Researcher: The target is a PA2169 family four-helix-bundle protein from Pseudopedobacter: MKNQMTSEILNDLVQINNDRMVGYEKALSELNDQDNDLKFLFLEMIHHSRSYKMALSTELNVLGTKTDADTTIGGKIYRAWMDIKVLFTGSDRKTILNNCEFGEDAAQNAYKMALADEDLPAHIRSLITEQKQELKLDHDQIKASRDQED

The starting nanobody is: QVQLQESGGGLVQAGGSLRLSCAASGRISSDYAMGWFRQAPGKEREFVATVLLSNGTAVYADFVKGRFTLSRDNAKNMVYLQMNSLKPEDTAVYYCGAVLIGGNVFKPDGYDYWGQGTQVTVSS

Modelled complex:
């Protein structure tokens, strides 16, 4: 019972990070030669989410749960990155950053909701807490970049 | 298993051009980025440029500043680094690497495959 709930939480966060990678890949593809700074930034965001996904997947495997293919996204996780991904096409630099910030806000909310579960094992709670803090730094970096646009 | 082979290095005078090629043997997934690093004697391997195989997006180190252009030919499993306006400080061994997207494309430790390198020497 606890392992099933913890596994659902971990799987939801794996999906959030997978969606974040896909979203930033799409955003990256819309940038041009003048946006080399954002190319660096977005590739770092993709790298961070892959690292988070791998760490979460390791804990999921330790719990002995089924593969991601056998588990529906059963938590009521908002897949913000899939919604905003379609908005990147043809968008200018500021619009891209606005949509990325919306996705970062949703990721923060997903991690906040995961940490609200009182029954998380301590080491998993520590992992999710650390990832949330690192994602907050990413969020603030996106916001700062957006705020520099006139 | 993927093996990478660089070619196109050599000796060139300052202001000259070279085109480096990297051939990937075997199937490399479009989920990879391929790129170039360089290493001068006594220095660490440093990022030069990378291109995402899925969509052709390229990113360059600041020192490149429009002098190098990275391109890909997916049909031939090739990436090319066109190096123009070469300077003596560009002298290094240039390595082709491949990394699954989501790896750290800017750090050599993140790369899954490497070539053996090709020497570029720019004389003044």
């Amino acid at each position: 019972m606890k392992n099933q709930m913890t596994s659902e939480i971990l799987n939801d966060l794996v999906q959030i990070n997978n969606d974040r990678m896909v979203g930033y890949e799409k955003a990256l593809s819309e940038l041009n030669d003048q946006d080399n700074d954002l190319k660096f930034l977005f590739l770092e965001m993709i790298h961070h989410s892959r690292s988070y996904k791998m760490a979460l997947s390791t804990e999921l495997n330790v719990l002995g749960t089924k593969t991601d293919a056998d588990t529906t996204i059963g938590g009521k996780i908002y897949r913000a990155w899939m919604d905003i991904k379609v908005l990147f096409t043809g968008s200018d630099r500021k619009t891209i950053l606005n949509n990325c910030e919306f996705g970062e806000d949703a990721a923060q909310n997903a991690y906040k909701m995961a940490l609200a579960d009182e029954d998380l094992p301590a080491h998993i709670r520590s992992l999710i807490t650390e990832q949330k803090q690192e994602l907050k730094l990413d969020h603030d970096q996106i916001k700062a970049s957006r705020d520099q646009e006139d | 298993q993927v093996q990478l082979q660089e070619s196109g290095g050599g000796l060139v005078q300052a202001g000259g051009s070279l085109r480096l090629s990297c051939a990937a043997s075997g199937r490399i997934s479009s989920d990879y980025a391929m790129g170039w690093f360089r290493q001068a004697p006594g220095k660490e391997r440093e990022f030069v440029a990378t291109v995402l195989l899925s969509n052709g997006t390229a990113v360059y180190a600041d020192f490149v500043k429009g002098r190098f252009t990275l391109s890909r030919d997916n049909a031939k499993n090739m990436v090319y680094l066109q190096m123009n306006s070469l300077k003596p400080e560009d002298t290094a061994v240039y390595y082709c690497g491949a990394v699954l997207i989501g790896g750290n494309v800017f750090k050599p430790d993140g790369y899954d495959y490497w070539g053996q390198g090709t020497q570029v020497t720019v004389s003044s």

Modeller: Every structure and binding outcome here is predicted, not measured.

Researcher: Would I101N, in CDR3, make the binder better?

Modeller: Probably not; it looks worse in the prediction. The binder's Ile101 rests against the target's Glu25, whereas the asparagine mutant has no reliable docking position. Glutamate has a nonpolar stretch beneath its charged tip, which may suit a hydrophobic neighbour better than a short amide. The starting design remains the incumbent, our best so far.

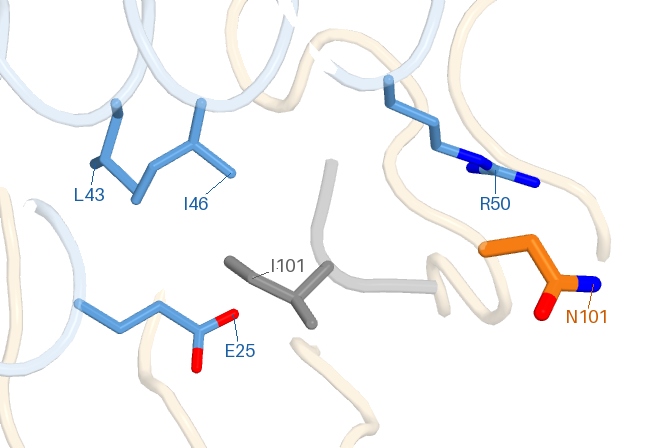
I101N overlaid on the earlier pose, with the old side chain gray, the new one orange, and target Glu25, Leu43, Ile46 and Arg50 blue. Dashes in these pictures mark polar contacts in a single prediction; the text goes by what most predictions agree on, which may be fewer bonds.

Researcher: Does I101L compromise binding relative to the incumbent?

Modeller: No, it's a predicted improvement. Leucine lies against the target's Glu25 just as isoleucine does, so the contacts alone don't explain the gain. It keeps the hydrophobic character but branches farther from the backbone, which may fit more comfortably. This mutant becomes the incumbent, and I101L carries forward.

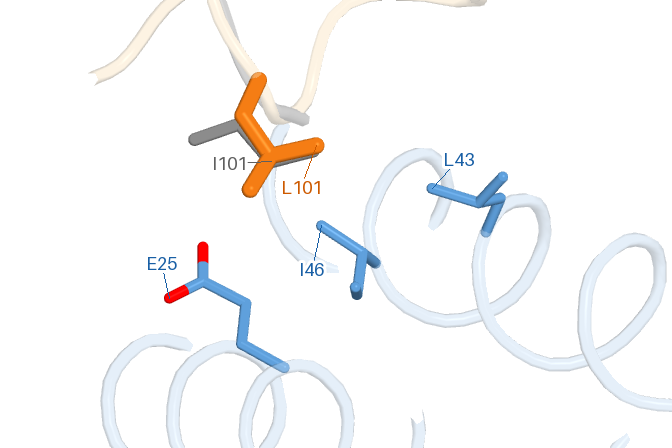
I101L with target Glu25, Leu43 and Ile46.

Researcher: Is a mutant with T57V in CDR2 and N104Y in CDR3 likely to gain or lose affinity?

Modeller: It's expected to lose affinity. Valine keeps threonine's contacts with the target's Leu28 and Lys39. Tyrosine still leans on the target's His47 and adds a hydrogen bond to its Glu44, but the backbone hydrogen bond from binder position 104 to that histidine disappears. Either edit could be responsible, and neither is kept.

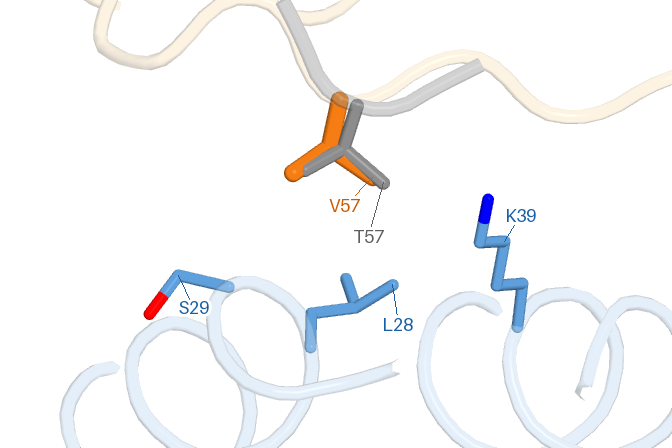
T57V with target Leu28, Ser29 and Lys39.

Researcher: Is the binder worse than the incumbent after V59S in CDR2 and G102F in CDR3?

Modeller: Yes, it's predicted to bind far worse. The binder's Val59 nestles against the target's Lys39, Phe40 and Leu43, while the Gly102 backbone hydrogen-bonds to the target's His47. The mutant can't be placed with confidence. Serine gives up hydrophobic surface and phenylalanine may crowd the loop, but their effects can't be separated here.

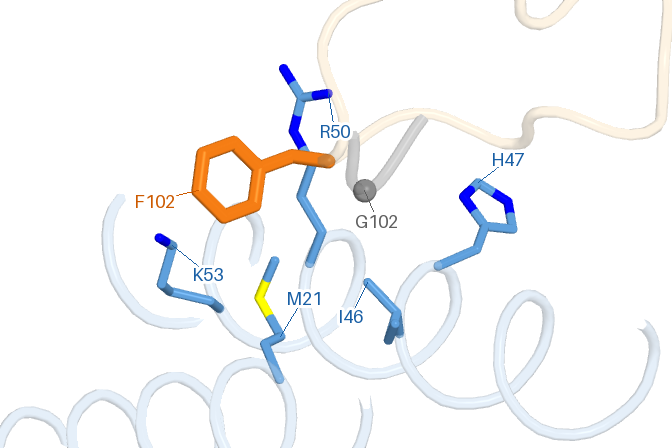
G102F overlaid on the earlier pose, with target Met21, Ile46, His47 and Arg50.

Researcher: Tell me whether T57V alone gains or loses affinity.

Modeller: It loses predicted affinity. Both side chains sit against the target's Leu28 and Lys39, so no lost contact accounts for it. Valine has nearly threonine's shape, with a methyl replacing the hydroxyl, which suggests that the hydroxyl itself is useful here. Threonine stays.

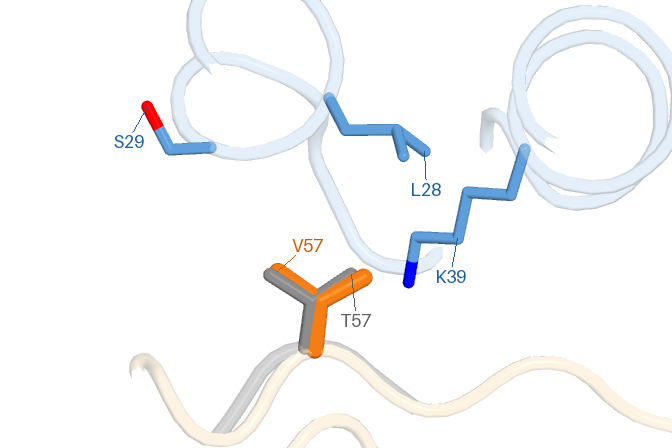
T57V beside target Leu28, Ser29 and Lys39.

Researcher: What's the verdict on L52Q in CDR2 with G103E in CDR3?

Modeller: Unfavourable, with much weaker predicted binding. In the incumbent, Leu52 grazes the target's Leu28 and Leu43, and Gly103 skims the target's His47 and Arg50. The mutant yields no convincing complex. A polar amide may be unwelcome beside two leucines, or glutamate may strain the loop despite the opposite charge nearby; the pair doesn't tell us which.

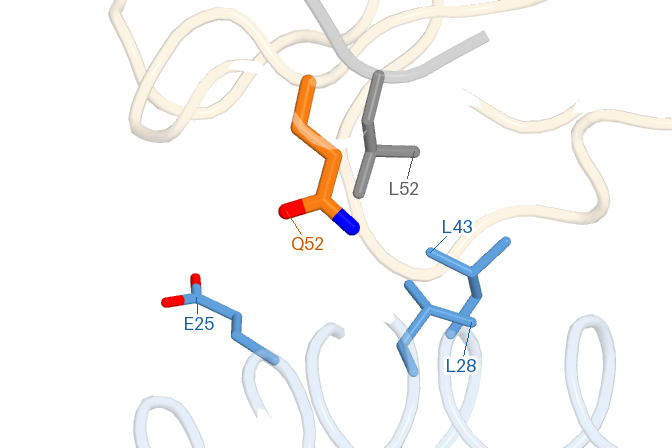
L52Q with target Glu25, Leu28 and Leu43.

Researcher: Would L52R make the binder better?

Modeller: Probably not; the prediction looks far worse. Leucine makes only light contact with the target's Leu28 and Leu43, yet with arginine the whole binding arrangement becomes uncertain. A long, charged side chain probably suits that hydrophobic patch poorly, even with the target's Glu25 in the neighbourhood.

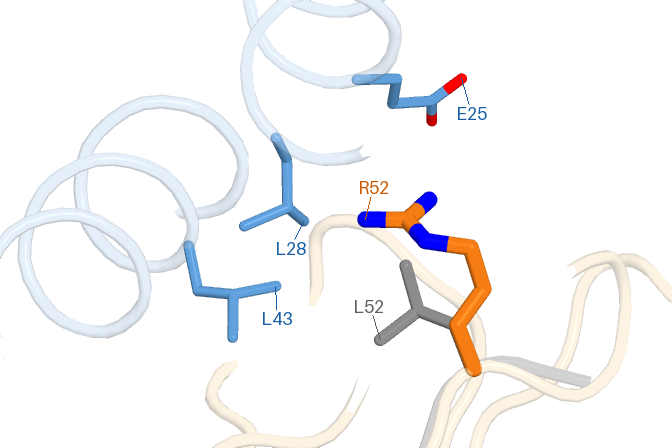
L52R overlaid on the earlier pose, with target Glu25, Leu28 and Leu43.

Researcher: Does F106K, in CDR3, compromise binding relative to the incumbent?

Modeller: Yes, it's predicted to compromise it severely. The binder's Phe106 presses against the target's Phe40, Leu43 and Glu44, and the lysine mutant has no dependable fit. Lysine could in principle pair with that glutamate, but it probably can't replace an aromatic ring covering two hydrophobic side chains.

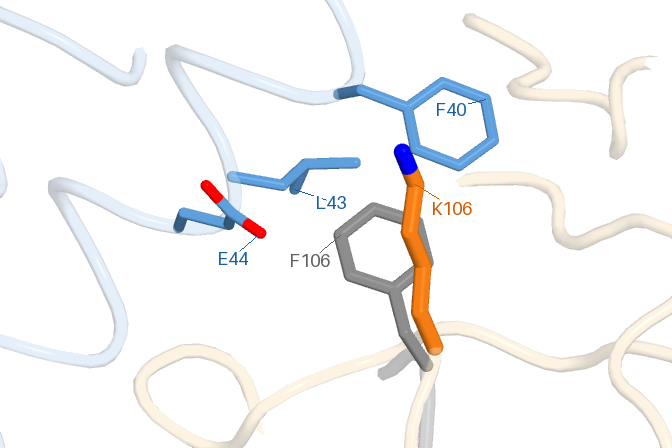
F106K overlaid on the earlier pose, with target Phe40, Leu43 and Glu44.

Researcher: Assess whether V59Y with N104H is likely to gain or lose affinity.

Modeller: It's expected to lose a great deal. The incumbent's Val59 meets the target's Lys39, Phe40 and Leu43, and its Asn104 lies against the target's His47 with a backbone hydrogen bond. Where the mutant sits is unclear. Tyrosine may be too large for valine's space, though the histidine edit could also contribute.

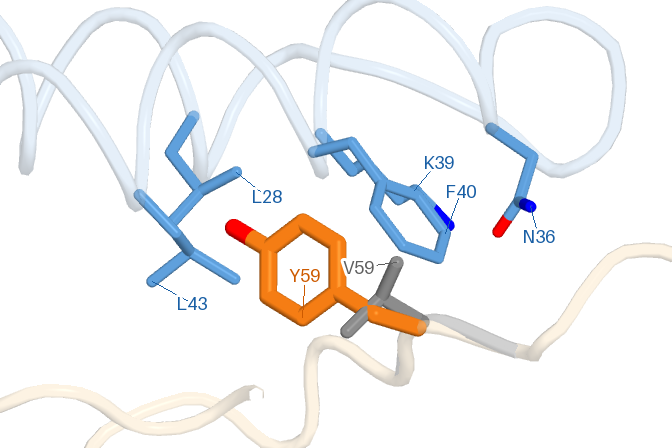
V59Y overlaid on the earlier pose, with target Asn36, Lys39, Phe40 and Leu43.

Researcher: Is the binder worse than the incumbent after L52M?

Modeller: No, it's predicted to bind about the same. Methionine makes fuller contact with the target's Leu28 and Leu43, which leucine only brushes. A flexible hydrophobic side chain seems acceptable where arginine isn't, but the closer packing brings no evident benefit. The incumbent keeps Leu52.

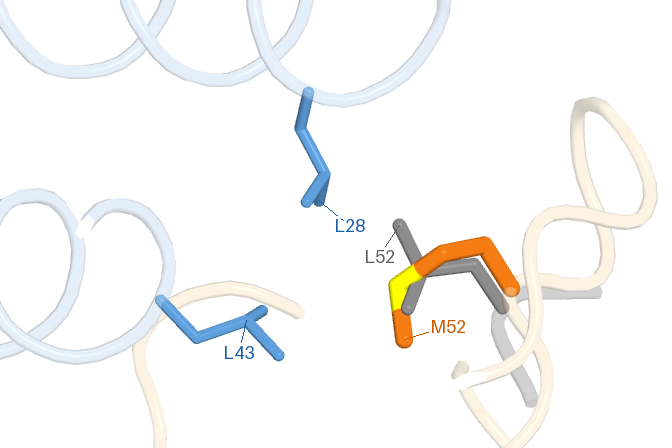
L52M with target Leu28 and Leu43.

Researcher: Tell me whether T57V with G103Y gains or loses affinity.

Modeller: It loses affinity heavily in the prediction. The binder's Thr57 contacts the target's Leu28 and Lys39, and Gly103 just reaches the target's His47 and Arg50; the mutant has no trustworthy placement. Since T57V alone costs less, tyrosine probably adds to the damage, perhaps by forcing bulk into a tight turn.

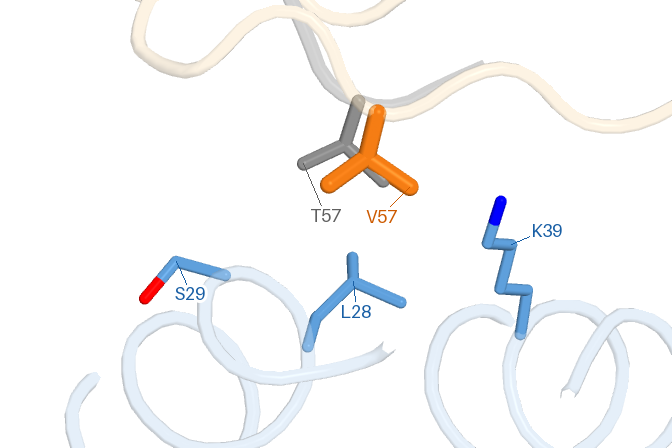
T57V near target Leu28, Ser29 and Lys39.

Researcher: What's the verdict on L101K?

Modeller: Unfavourable, with far weaker computed binding. The binder's Leu101 lies against the target's Glu25, so a salt bridge might seem within reach, but no well-defined complex emerges with lysine. Taken with the asparagine mutant, this suggests that the position needs hydrophobic packing despite its charged neighbour.

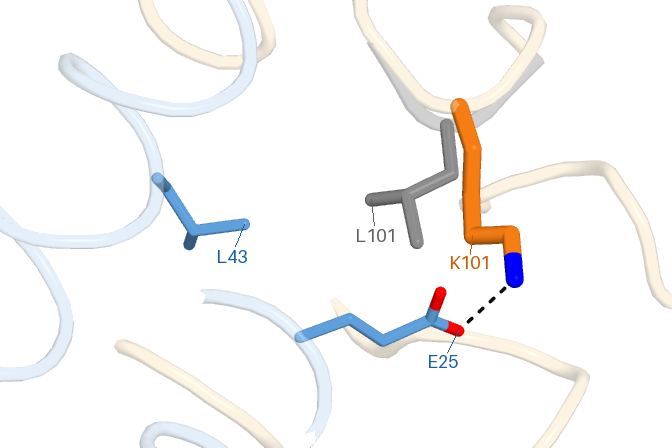
L101K with target Glu25 and Leu43.

Researcher: Would A58P in CDR2, together with G102A, make the binder better?

Modeller: Probably not; it's predicted to be far worse. Both original residues hydrogen-bond through their backbones, Ala58 to the target's Lys39 and Gly102 to the target's His47. The mutant's docking is unresolved. Proline lacks an amide hydrogen and constrains the chain, while alanine disfavours some turns open to glycine, so either could upset those bonds.

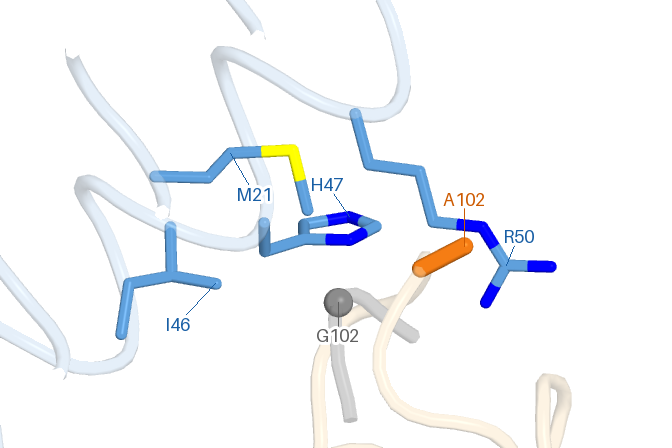
G102A overlaid on the earlier pose, with target Met21, Ile46, His47 and Arg50.

Researcher: Do L100R and G103A, both in CDR3, compromise binding relative to the incumbent?

Modeller: Yes, they compromise predicted binding. The binder's Leu100 rests on the target's Arg50, and arginine brings a second positive charge close to it. Ala103, like glycine, only grazes the target's His47 and Arg50. Repulsion is plausible, but this pair doesn't isolate it.

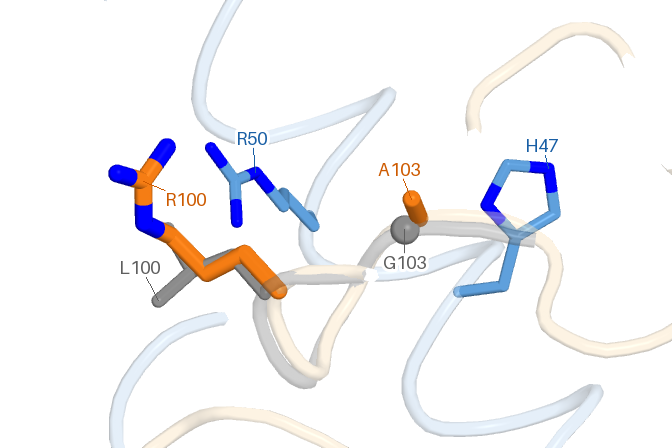
L100R and G103A with target His47 and Arg50.

Researcher: Is the G102V mutant likely to gain or lose affinity?

Modeller: A large loss is expected. Glycine's backbone hydrogen-bonds to the target's His47, and valine leaves the binder without a credible position. A side chain here may crowd the helix or distort the loop, which would also fit the double mutants carrying phenylalanine or alanine at this position.

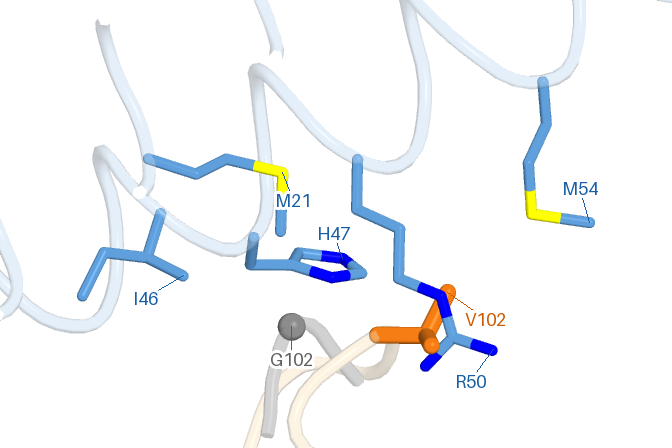
G102V overlaid on the earlier pose, with target Met21, Ile46, His47 and Arg50.

Researcher: Is the binder worse than the incumbent after G103A alone?

Modeller: Yes, it's predicted to bind worse. The glancing contacts with the target's His47 and Arg50 persist and offer no explanation; perhaps the loop needs glycine's backbone freedom. It also means we can't pin the loss from L100R with G103A on the arginine.

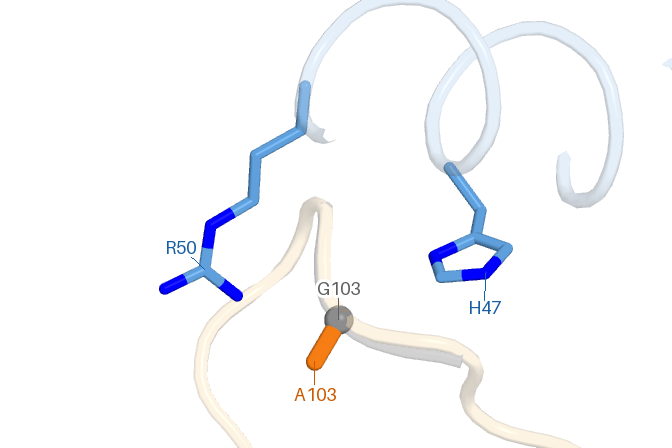
G103A with target His47 and Arg50.

Researcher: Tell me whether N55I with A58T, both in CDR2, gains or loses affinity.

Modeller: It gains predicted affinity. The binder's Asn55 hardly reaches the target's Ser29, whereas isoleucine settles against both that serine and the neighbouring Leu28. Thr58 preserves the backbone hydrogen bond to the target's Lys39. Elsewhere, the binder's Thr57 trades packing against the target's Leu28 for a hydrogen bond to that residue's backbone, and the target's Leu43 gains packing from binder Leu52 while losing it from binder Val105. The added hydrophobic contact may help, but neither edit can take sole credit. Both carry forward in the new incumbent.

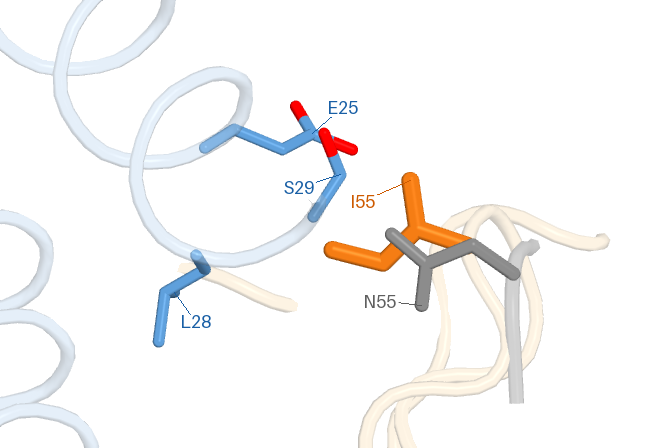
N55I with target Glu25, Leu28 and Ser29.

Researcher: What's the verdict on L100V?

Modeller: Favourable: predicted binding improves. Leucine lies against the target's Arg50, while the shorter valine scarcely meets it, so the contacts don't explain the gain. Branching nearer the backbone may help shape CDR3. This mutant becomes the incumbent.

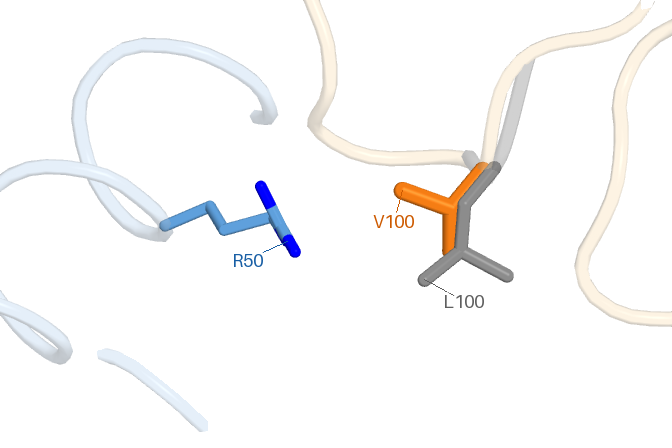
L100V with target Arg50.

Researcher: Which design is best overall?

Modeller: The one carrying N55I, A58T, L100V and I101L. It's predicted to bind far better than the starting nanobody, with a confidently modelled interface. Its sequence is: QVQLQESGGGLVQAGGSLRLSCAASGRISSDYAMGWFRQAPGKEREFVATVLLSIGTTVYADFVKGRFTLSRDNAKNMVYLQMNSLKPEDTAVYYCGAVVLGGNVFKPDGYDYWGQGTQVTVSS

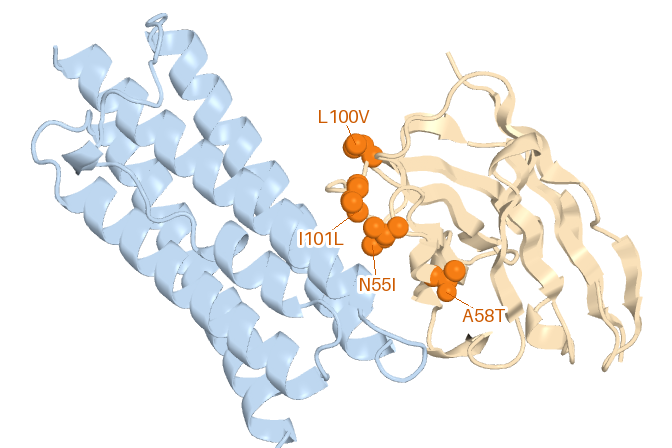
The final complex, with the target pale blue, the binder pale orange, and side chains that differ from the start as orange spheres.

Researcher: What does this target want from a binder?

Modeller: The predictions favour hydrophobic cover for its helical face around Leu28, Phe40 and Leu43. The binder supplies that through framework Phe47, CDR2 Leu52, Ile55 and Val59, and CDR3 Phe106, with methionine also acceptable at 52. They favour leucine at binder position 101, against the target's Glu25, and the smaller valine at 100.

Hydrogen bonds surround that patch. The binder's Ser54 bonds to the target's Glu25, and Thr57, preferred over valine, bonds to the target's Leu28 backbone. The backbones of binder Thr58, Tyr60 and Gly102 engage target Lys39, Asn36 and His47, respectively.

On the binder, the predictions favour keeping glycine at 102 and 103, and avoiding positive charge at 52, 101 and 106 or a short polar side chain at 101. Serine or tyrosine at 59, proline at 58, arginine at 100 and replacements for Asn104 also merit caution, though that evidence comes only from paired edits.